# Side-chain swaps in a minibinder against acylphosphatase

A lone tryptophan marks one edge of the site studied here, on the acylphosphatase of an uncultured Roseobacter species. Beside it lie an arginine and a largely nonpolar helical surface, bordered by glutamates and a glycine-rich loop.

Target sequence: MTCGAILTLTGQLSAESALPWIHHRGQLLNLAGWVRREDDQTIRMALAGPEPLIEAMEIACSLGPGDVLVDTITRARHTFDEKPDTFVML

Starting 89-residue minibinder: SREEDIVEEAVEAAEEVLRILEKAFEEGKPLSEEDRETIYSIFRQLASVPPDIMEELLERLREIFGGKSIYAVFVYEEVENIYEKKLKQ

Predicted structure:
């Protein structure tokens, strides 16, 4: 079963490696959607895939790579207009 | 030895994360709050393991988890991430 979610990360997220790290995790988990930096304190992603894989992504993002400090992660339900089949870094 | 005991405990912890994730996928159900907290608690436990013991842990996990599931690869990479963070401190 495929679910849709928006994850929003806040914290000290300015490291250039953060977005590629998150992108890799989404690809590893075979999730579809996108990830985007909104500013130095905020990264957002939209995920389509099985619920347990989205939860694994949520866990990975909460831990984060070594160059960042993730203070919060929030999740909201998301409905895609068209079902994505790849995970893109915007 | 004490170091071997720490490695064995860490291997068992990583295998528990894998088991929790695989079970949730098989059942098609969200993780319970208890399972989520268990997973976070295990990763916090692993974050306190000395780097040289983490190196042995990763070698052991590579053998145990190699070629398994998406979740096995995921768990391995998160343990690797914890190790890499320690090296940067």
């Amino acid at each position: 079963m495929t679910c849709g979610a928006i994850l929003t990360l806040t914290g000290q997220l300015s490291a250039e490696s953060a977005l590629p790290w998150i992108h890799h995790r989404g690809q590893l988990l075979n999730l579809a959607g996108w990830v985007r930096r909104e500013d130095d304190q905020t990264i957002r992603m939209a995920l389509a895939g099985p619920e347990p894989l989205i939860e694994a992504m949520e866990i990975a993002c909460s831990l984060g790579p070594g160059d960042v400090l993730v203070d919060t992660i929030t999740r909201a339900r998301h409905t895609f207009d068209e079902k994505p089949d790849t995970f893109v870094m915007l | 030895s004490r170091e071997e005991d720490i490695v064995e405990e860490a291997v068992e912890a990583a295998e528990e994360v894998l088991r929790i994730l695989e079970k949730a996928f098989e059942e098609g159900k969200p993780l319970s709050e208890e399972d989520r907290e268990t997973i976070y608690s295990i990763f916090r436990q692993l974050a306190s393991v000395p780097p040289d013991i983490m190196e042995e842990l990763l070698e052991r996990l590579r053998e145990i988890f190699g070629g398994k599931s998406i979740y096995a690869v995921f768990v391995y990479e998160e343990v690797e991430n914890i190790y890499e963070k320690k090296l940067k401190q």

All structures and outcomes below come from prediction rather than measurement, and real binding may differ. Each step modifies the best design so far and is compared with it. Swaps are always in the binder, and target residues are identified as such.

1. E77K+K85F is strongly disfavored by the calculation. In helix 4, E77 forms a salt bridge with target R25 and a hydrogen bond with target H24, and lysine loses both. Further along, phenylalanine cannot replace the hydrogen bonds from K85 to the backbone of target L63 and G64. Either loss could explain the result.

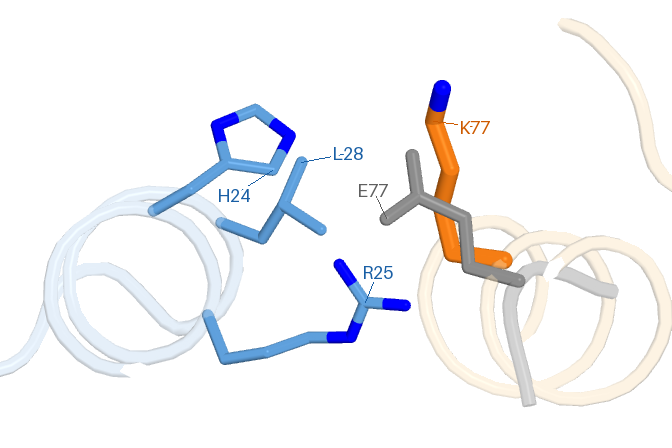
E77K beside target H24, R25 and L28, with the old side chain gray, the new one orange and target residues blue. In every panel, a dashed line is a polar contact in that particular model; some don't hold up in repeat predictions, and the text doesn't count them.

2. The calculation favors P30G+V73D, and both swaps are carried forward. Loop residue P30 rests against target E51, and V73 in helix 4 against target L28, whereas their replacements only graze the target. Binder Y40 gains contact with target L63. A more flexible loop may let the binder settle differently, but neither swap is tested alone.

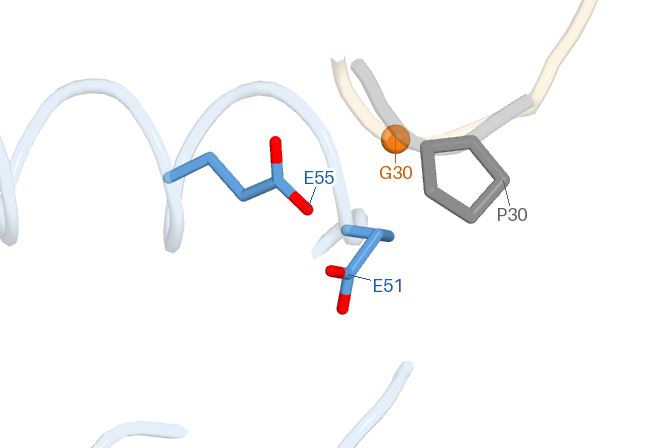
P30G with target E51 and E55.

3. F74V+E78I is heavily disfavored. In helix 4, F74 lies against target L29, A56 and A60, while E78 pairs with target R25. The variant cannot be placed reliably on the target, so the cost of removing the ring and the charge can only be inferred.

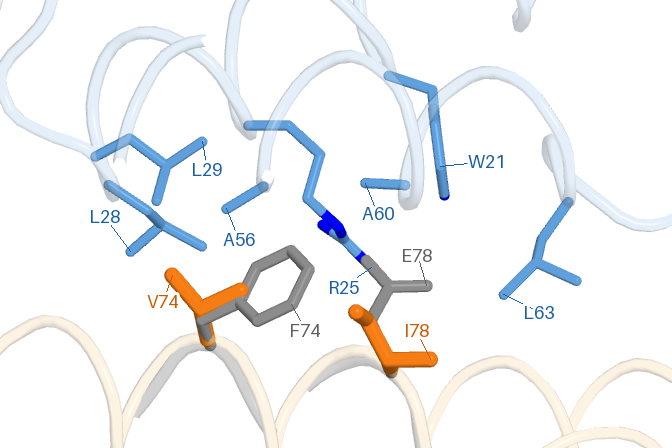
F74V+E78I among target W21, R25, L28, L29, A56, A60 and L63.

4. The calculation strongly disfavors A24T+I39T+F43L+N81Q. Beforehand, A24 in helix 1 meets target P52, I39 and F43 in helix 2 cover target I59, and N81 in helix 4 touches target W21 and hydrogen-bonds to the backbone of target G64. No dependable arrangement emerges afterward. Thinner nonpolar cover over target I59 is one possible cause.

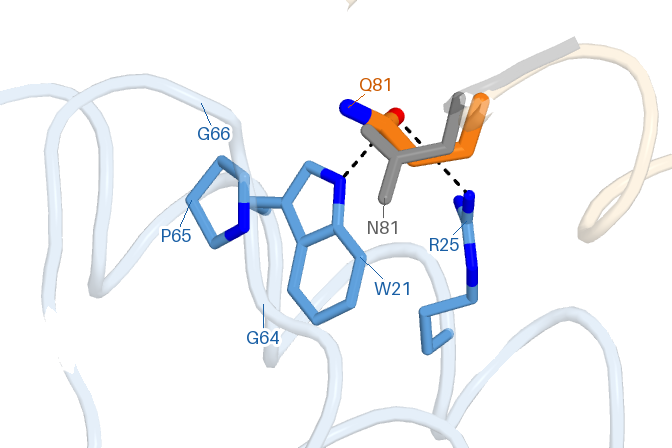
N81Q with target W21, R25, G64, P65 and G66.

5. K29P+Y40R+D73E+K88E is disfavored by a wide margin. Y40 in helix 2 lies across target I59, S62 and L63 and hydrogen-bonds to the serine, but arginine finds no lasting partner. Binder R36 also comes near the like-charged target R75. The other swapped positions hardly reach the target, making loss of the ring the likeliest explanation, though an unproven one.

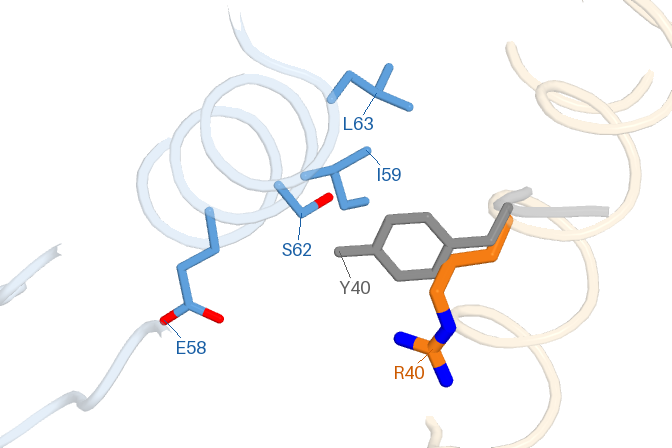
Y40R with target E58, I59, S62 and L63.

6. A24F+F43W+I70W+K85H is strongly disfavored, and the model yields no trustworthy complex. Larger rings replace side chains that already fit against target P52, I59, L63 and L29, which may crowd the interface. Histidine is also shorter than K85 and may not reach the target loop backbone.

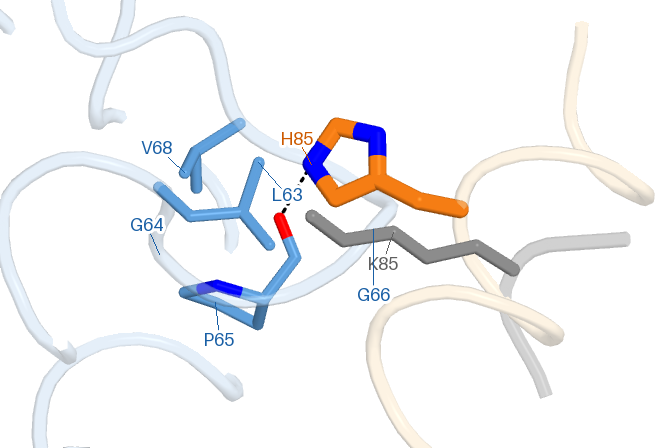
K85H with target L63, G64, P65, G66 and V68.

7. Y71F is favored by the calculation and joins the best design so far. This helix 4 residue leans on target L53 with either ring, so the contacts do not explain the gain. Plausibly, phenylalanine avoids the cost of taking a hydroxyl out of water and placing it beside a leucine.

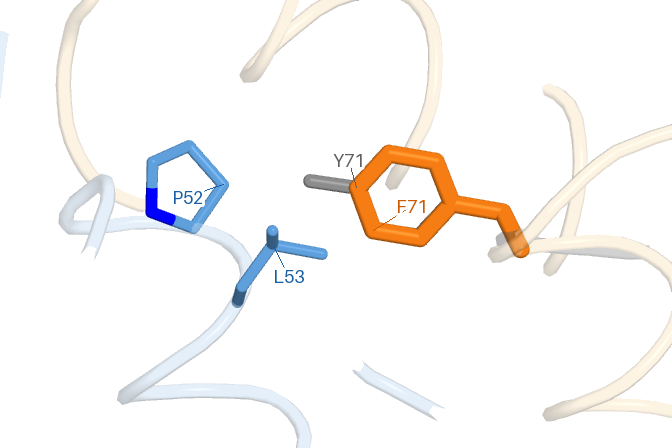
Y71F beside target P52 and L53.

8. The calculation sharply disfavors I39L. Both side chains touch target I59 from helix 2, leaving no evident reason for so large an effect. Isoleucine branches closer to the backbone than leucine, and that shape may fit better here.

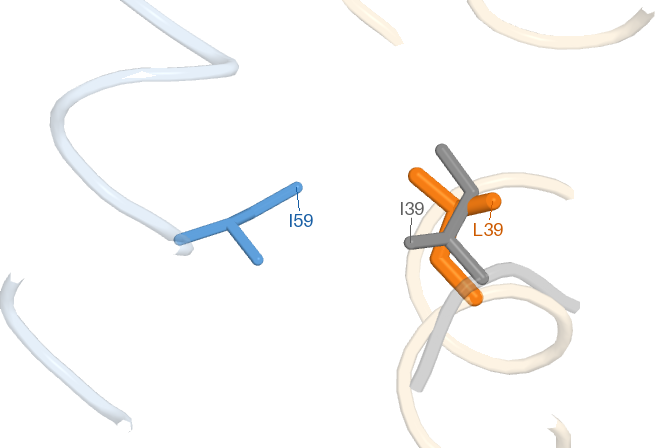
I39L beside target I59.

9. L21F+K29S+I53V+K86R is favored, and all four swaps are kept. In helix 1, L21 has no stable partner, whereas F21 reaches target A56, whose small side chain leaves room for a ring. Binder F71 additionally meets target P52. Loop residue S29 only skims the surface, and V53 in helix 3 and R86 in helix 4 make no persistent contact. The added nonpolar packing is a plausible cause, although no swap is isolated.

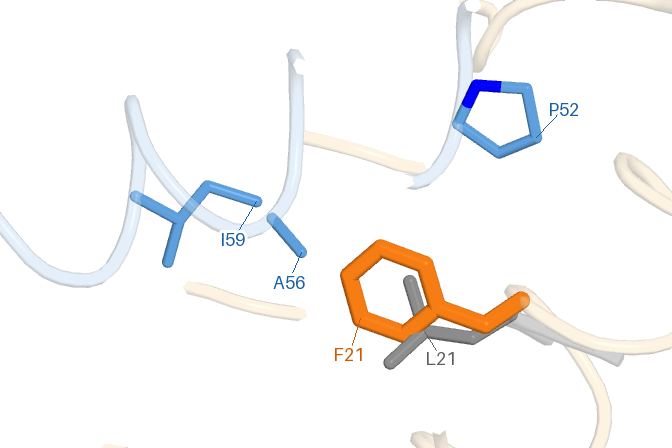
L21F with target P52, A56 and I59.

10. F71Y is disfavored by the calculation. The restored tyrosine keeps its contact with target L53 but loses target P52. This agrees with step 7 and suggests that this nonpolar patch prefers a ring without a hydroxyl.

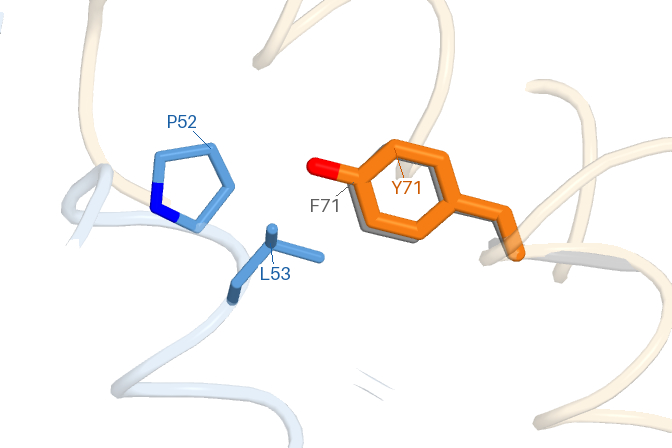
F71Y beside target P52 and L53.

11. A24W+F71Y is strongly disfavored. W24 touches target P52 as alanine does, but binder F25 and Y71 both lose that proline. Since F71Y alone costs less in step 10, tryptophan appears to add its own penalty, perhaps by pushing F25 aside.

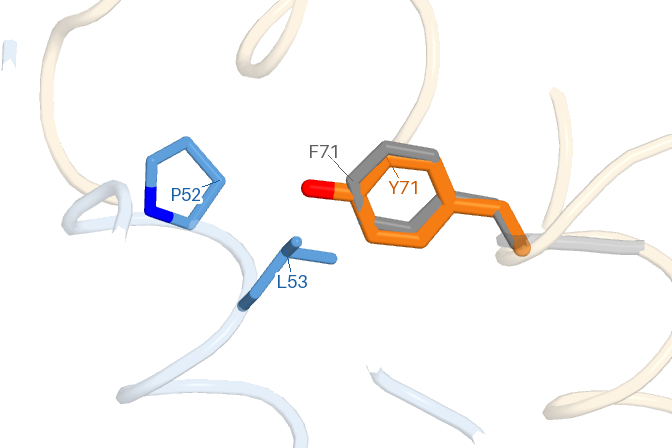
The F71Y swap of this pair, with target P52 and L53.

12. The calculation is essentially indifferent to A24N+Y40F+F74L+N81D, which is not kept. N24 trades target P52 for a hydrogen bond to target E55. F40 loses the hydrogen bond to target S62 but keeps its packing and adds target L63. L74 retains target L29 and exchanges target A56 and A60 for L28. D81 gives up target G64 while hydrogen-bonding to target W21 and pairing with target R25. Elsewhere, binder F21 and R36 take over from I39 and F43 against target I59. Gains and losses may roughly cancel.

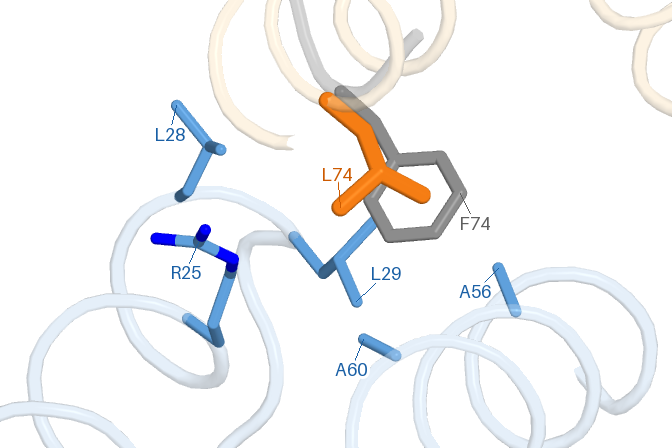
F74L among target R25, L28, L29, A56 and A60.

13. G30S is neither favored nor disfavored, so glycine stays. Serine brings the binder loop against target E51, while binder F25 slips off target P52, an exchange that seems to bring no net benefit.

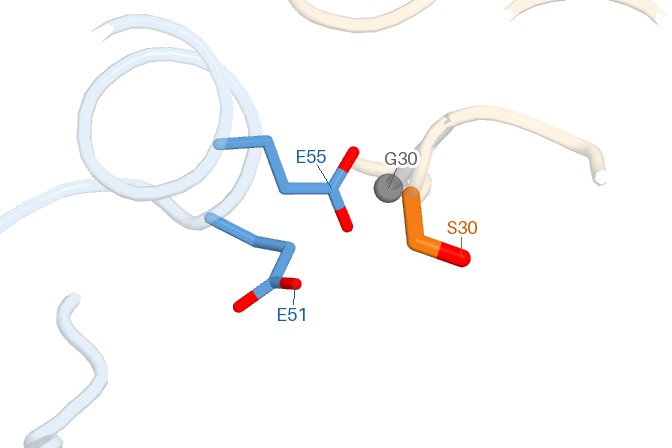
G30S with target E51 and E55.

14. G30Q comes out about level with the best design so far and is set aside. Like serine, glutamine meets target E51 as binder F25 loses target P52. This loop position evidently tolerates polar side chains of different lengths.

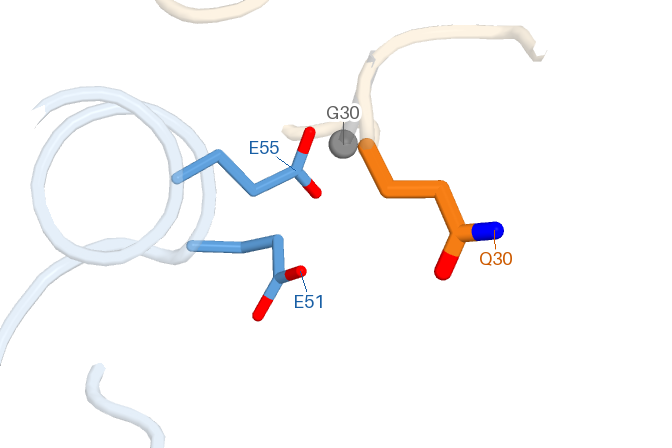
G30Q with target E51 and E55.

15. E37K makes little difference to the calculation and is not adopted. Neither side chain at this helix 2 position engages the target consistently, which probably explains why reversing the charge is tolerated.

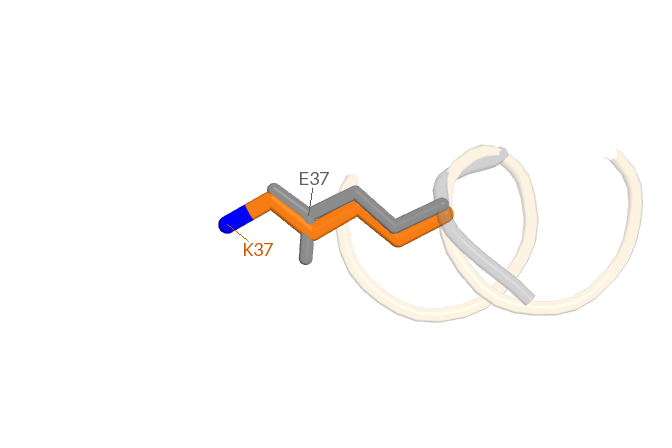
E37K, with no target residue near enough to be drawn.

16. The calculation heavily disfavors L31I+F71W+F74K+E77P and gives no reliable placement. Beforehand, loop residue L31 holds target E55 through packing and a backbone hydrogen bond, and F71 fits against target P52 and L53. Lysine at position 74 would put a charge on the nonpolar patch around target A56, while proline at 77 would remove the salt bridge to target R25 and could distort helix 4. These possible costs cannot be separated.

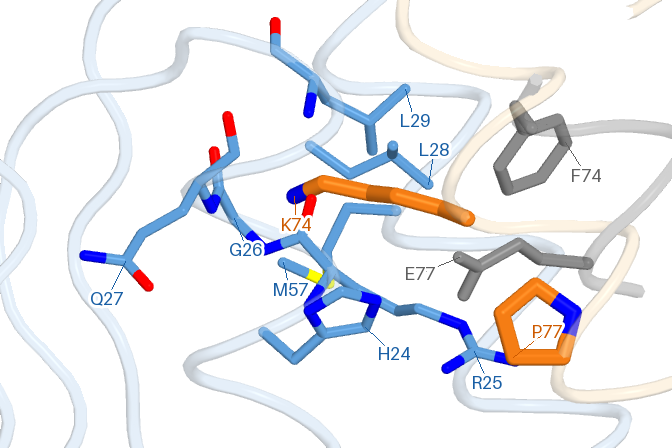
F74K+E77P, laid onto the earlier design's pose, with target H24, R25, G26, Q27, L28, L29 and M57.

The best design overall is that of step 9, which carries L21F+K29S+P30G+I53V+Y71F+V73D+K86R. The calculation strongly favors it over the starting design and predicts its interface with confidence.

Final sequence: SREEDIVEEAVEAAEEVLRIFEKAFEEGSGLSEEDRETIYSIFRQLASVPPDVMEELLERLREIFGGKSIFADFVYEEVENIYEKRLKQ

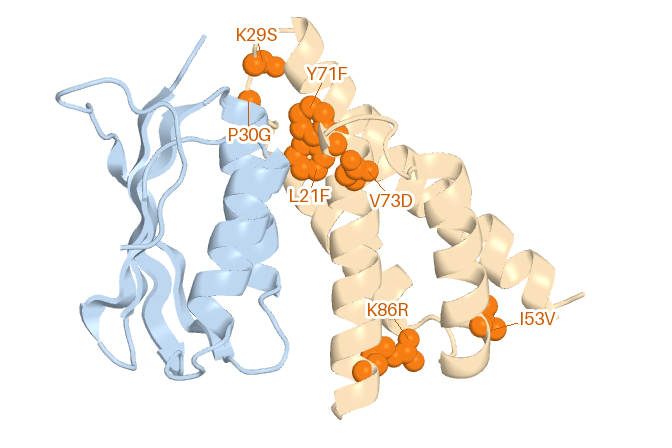
The whole final complex, with the target pale blue, the binder pale orange and side chains that differ from the start as orange spheres.

Against this target, the predictions favor a closely fitted nonpolar center. Binder F21 and F74 meet target A56, F71 lies against target P52 and L53, and I39, Y40 and F43 surround target I59. Single swaps support phenylalanine over tyrosine at position 71 and isoleucine over leucine at 39. Combined swaps suggest, less firmly, a small residue at 24, an aromatic ring at 21 and 40, and a sizeable nonpolar side chain at 74.

Around this center, the favored designs match the target's polar groups. Binder E77 and E78 pair with target R25, binder R36 with target E55 and E58, and binder K88 with target D67, while N81 and K85 hydrogen-bond to the target backbone around G64. Binder position 30 accepts glycine, serine or glutamine, and 37 accepts either charge. The predictions argue against bulky rings at 24 and, on the evidence of combined swaps only, against positive charge at 40, 74 or 77, proline within helix 4, and replacing the lysine at 85 with a ring.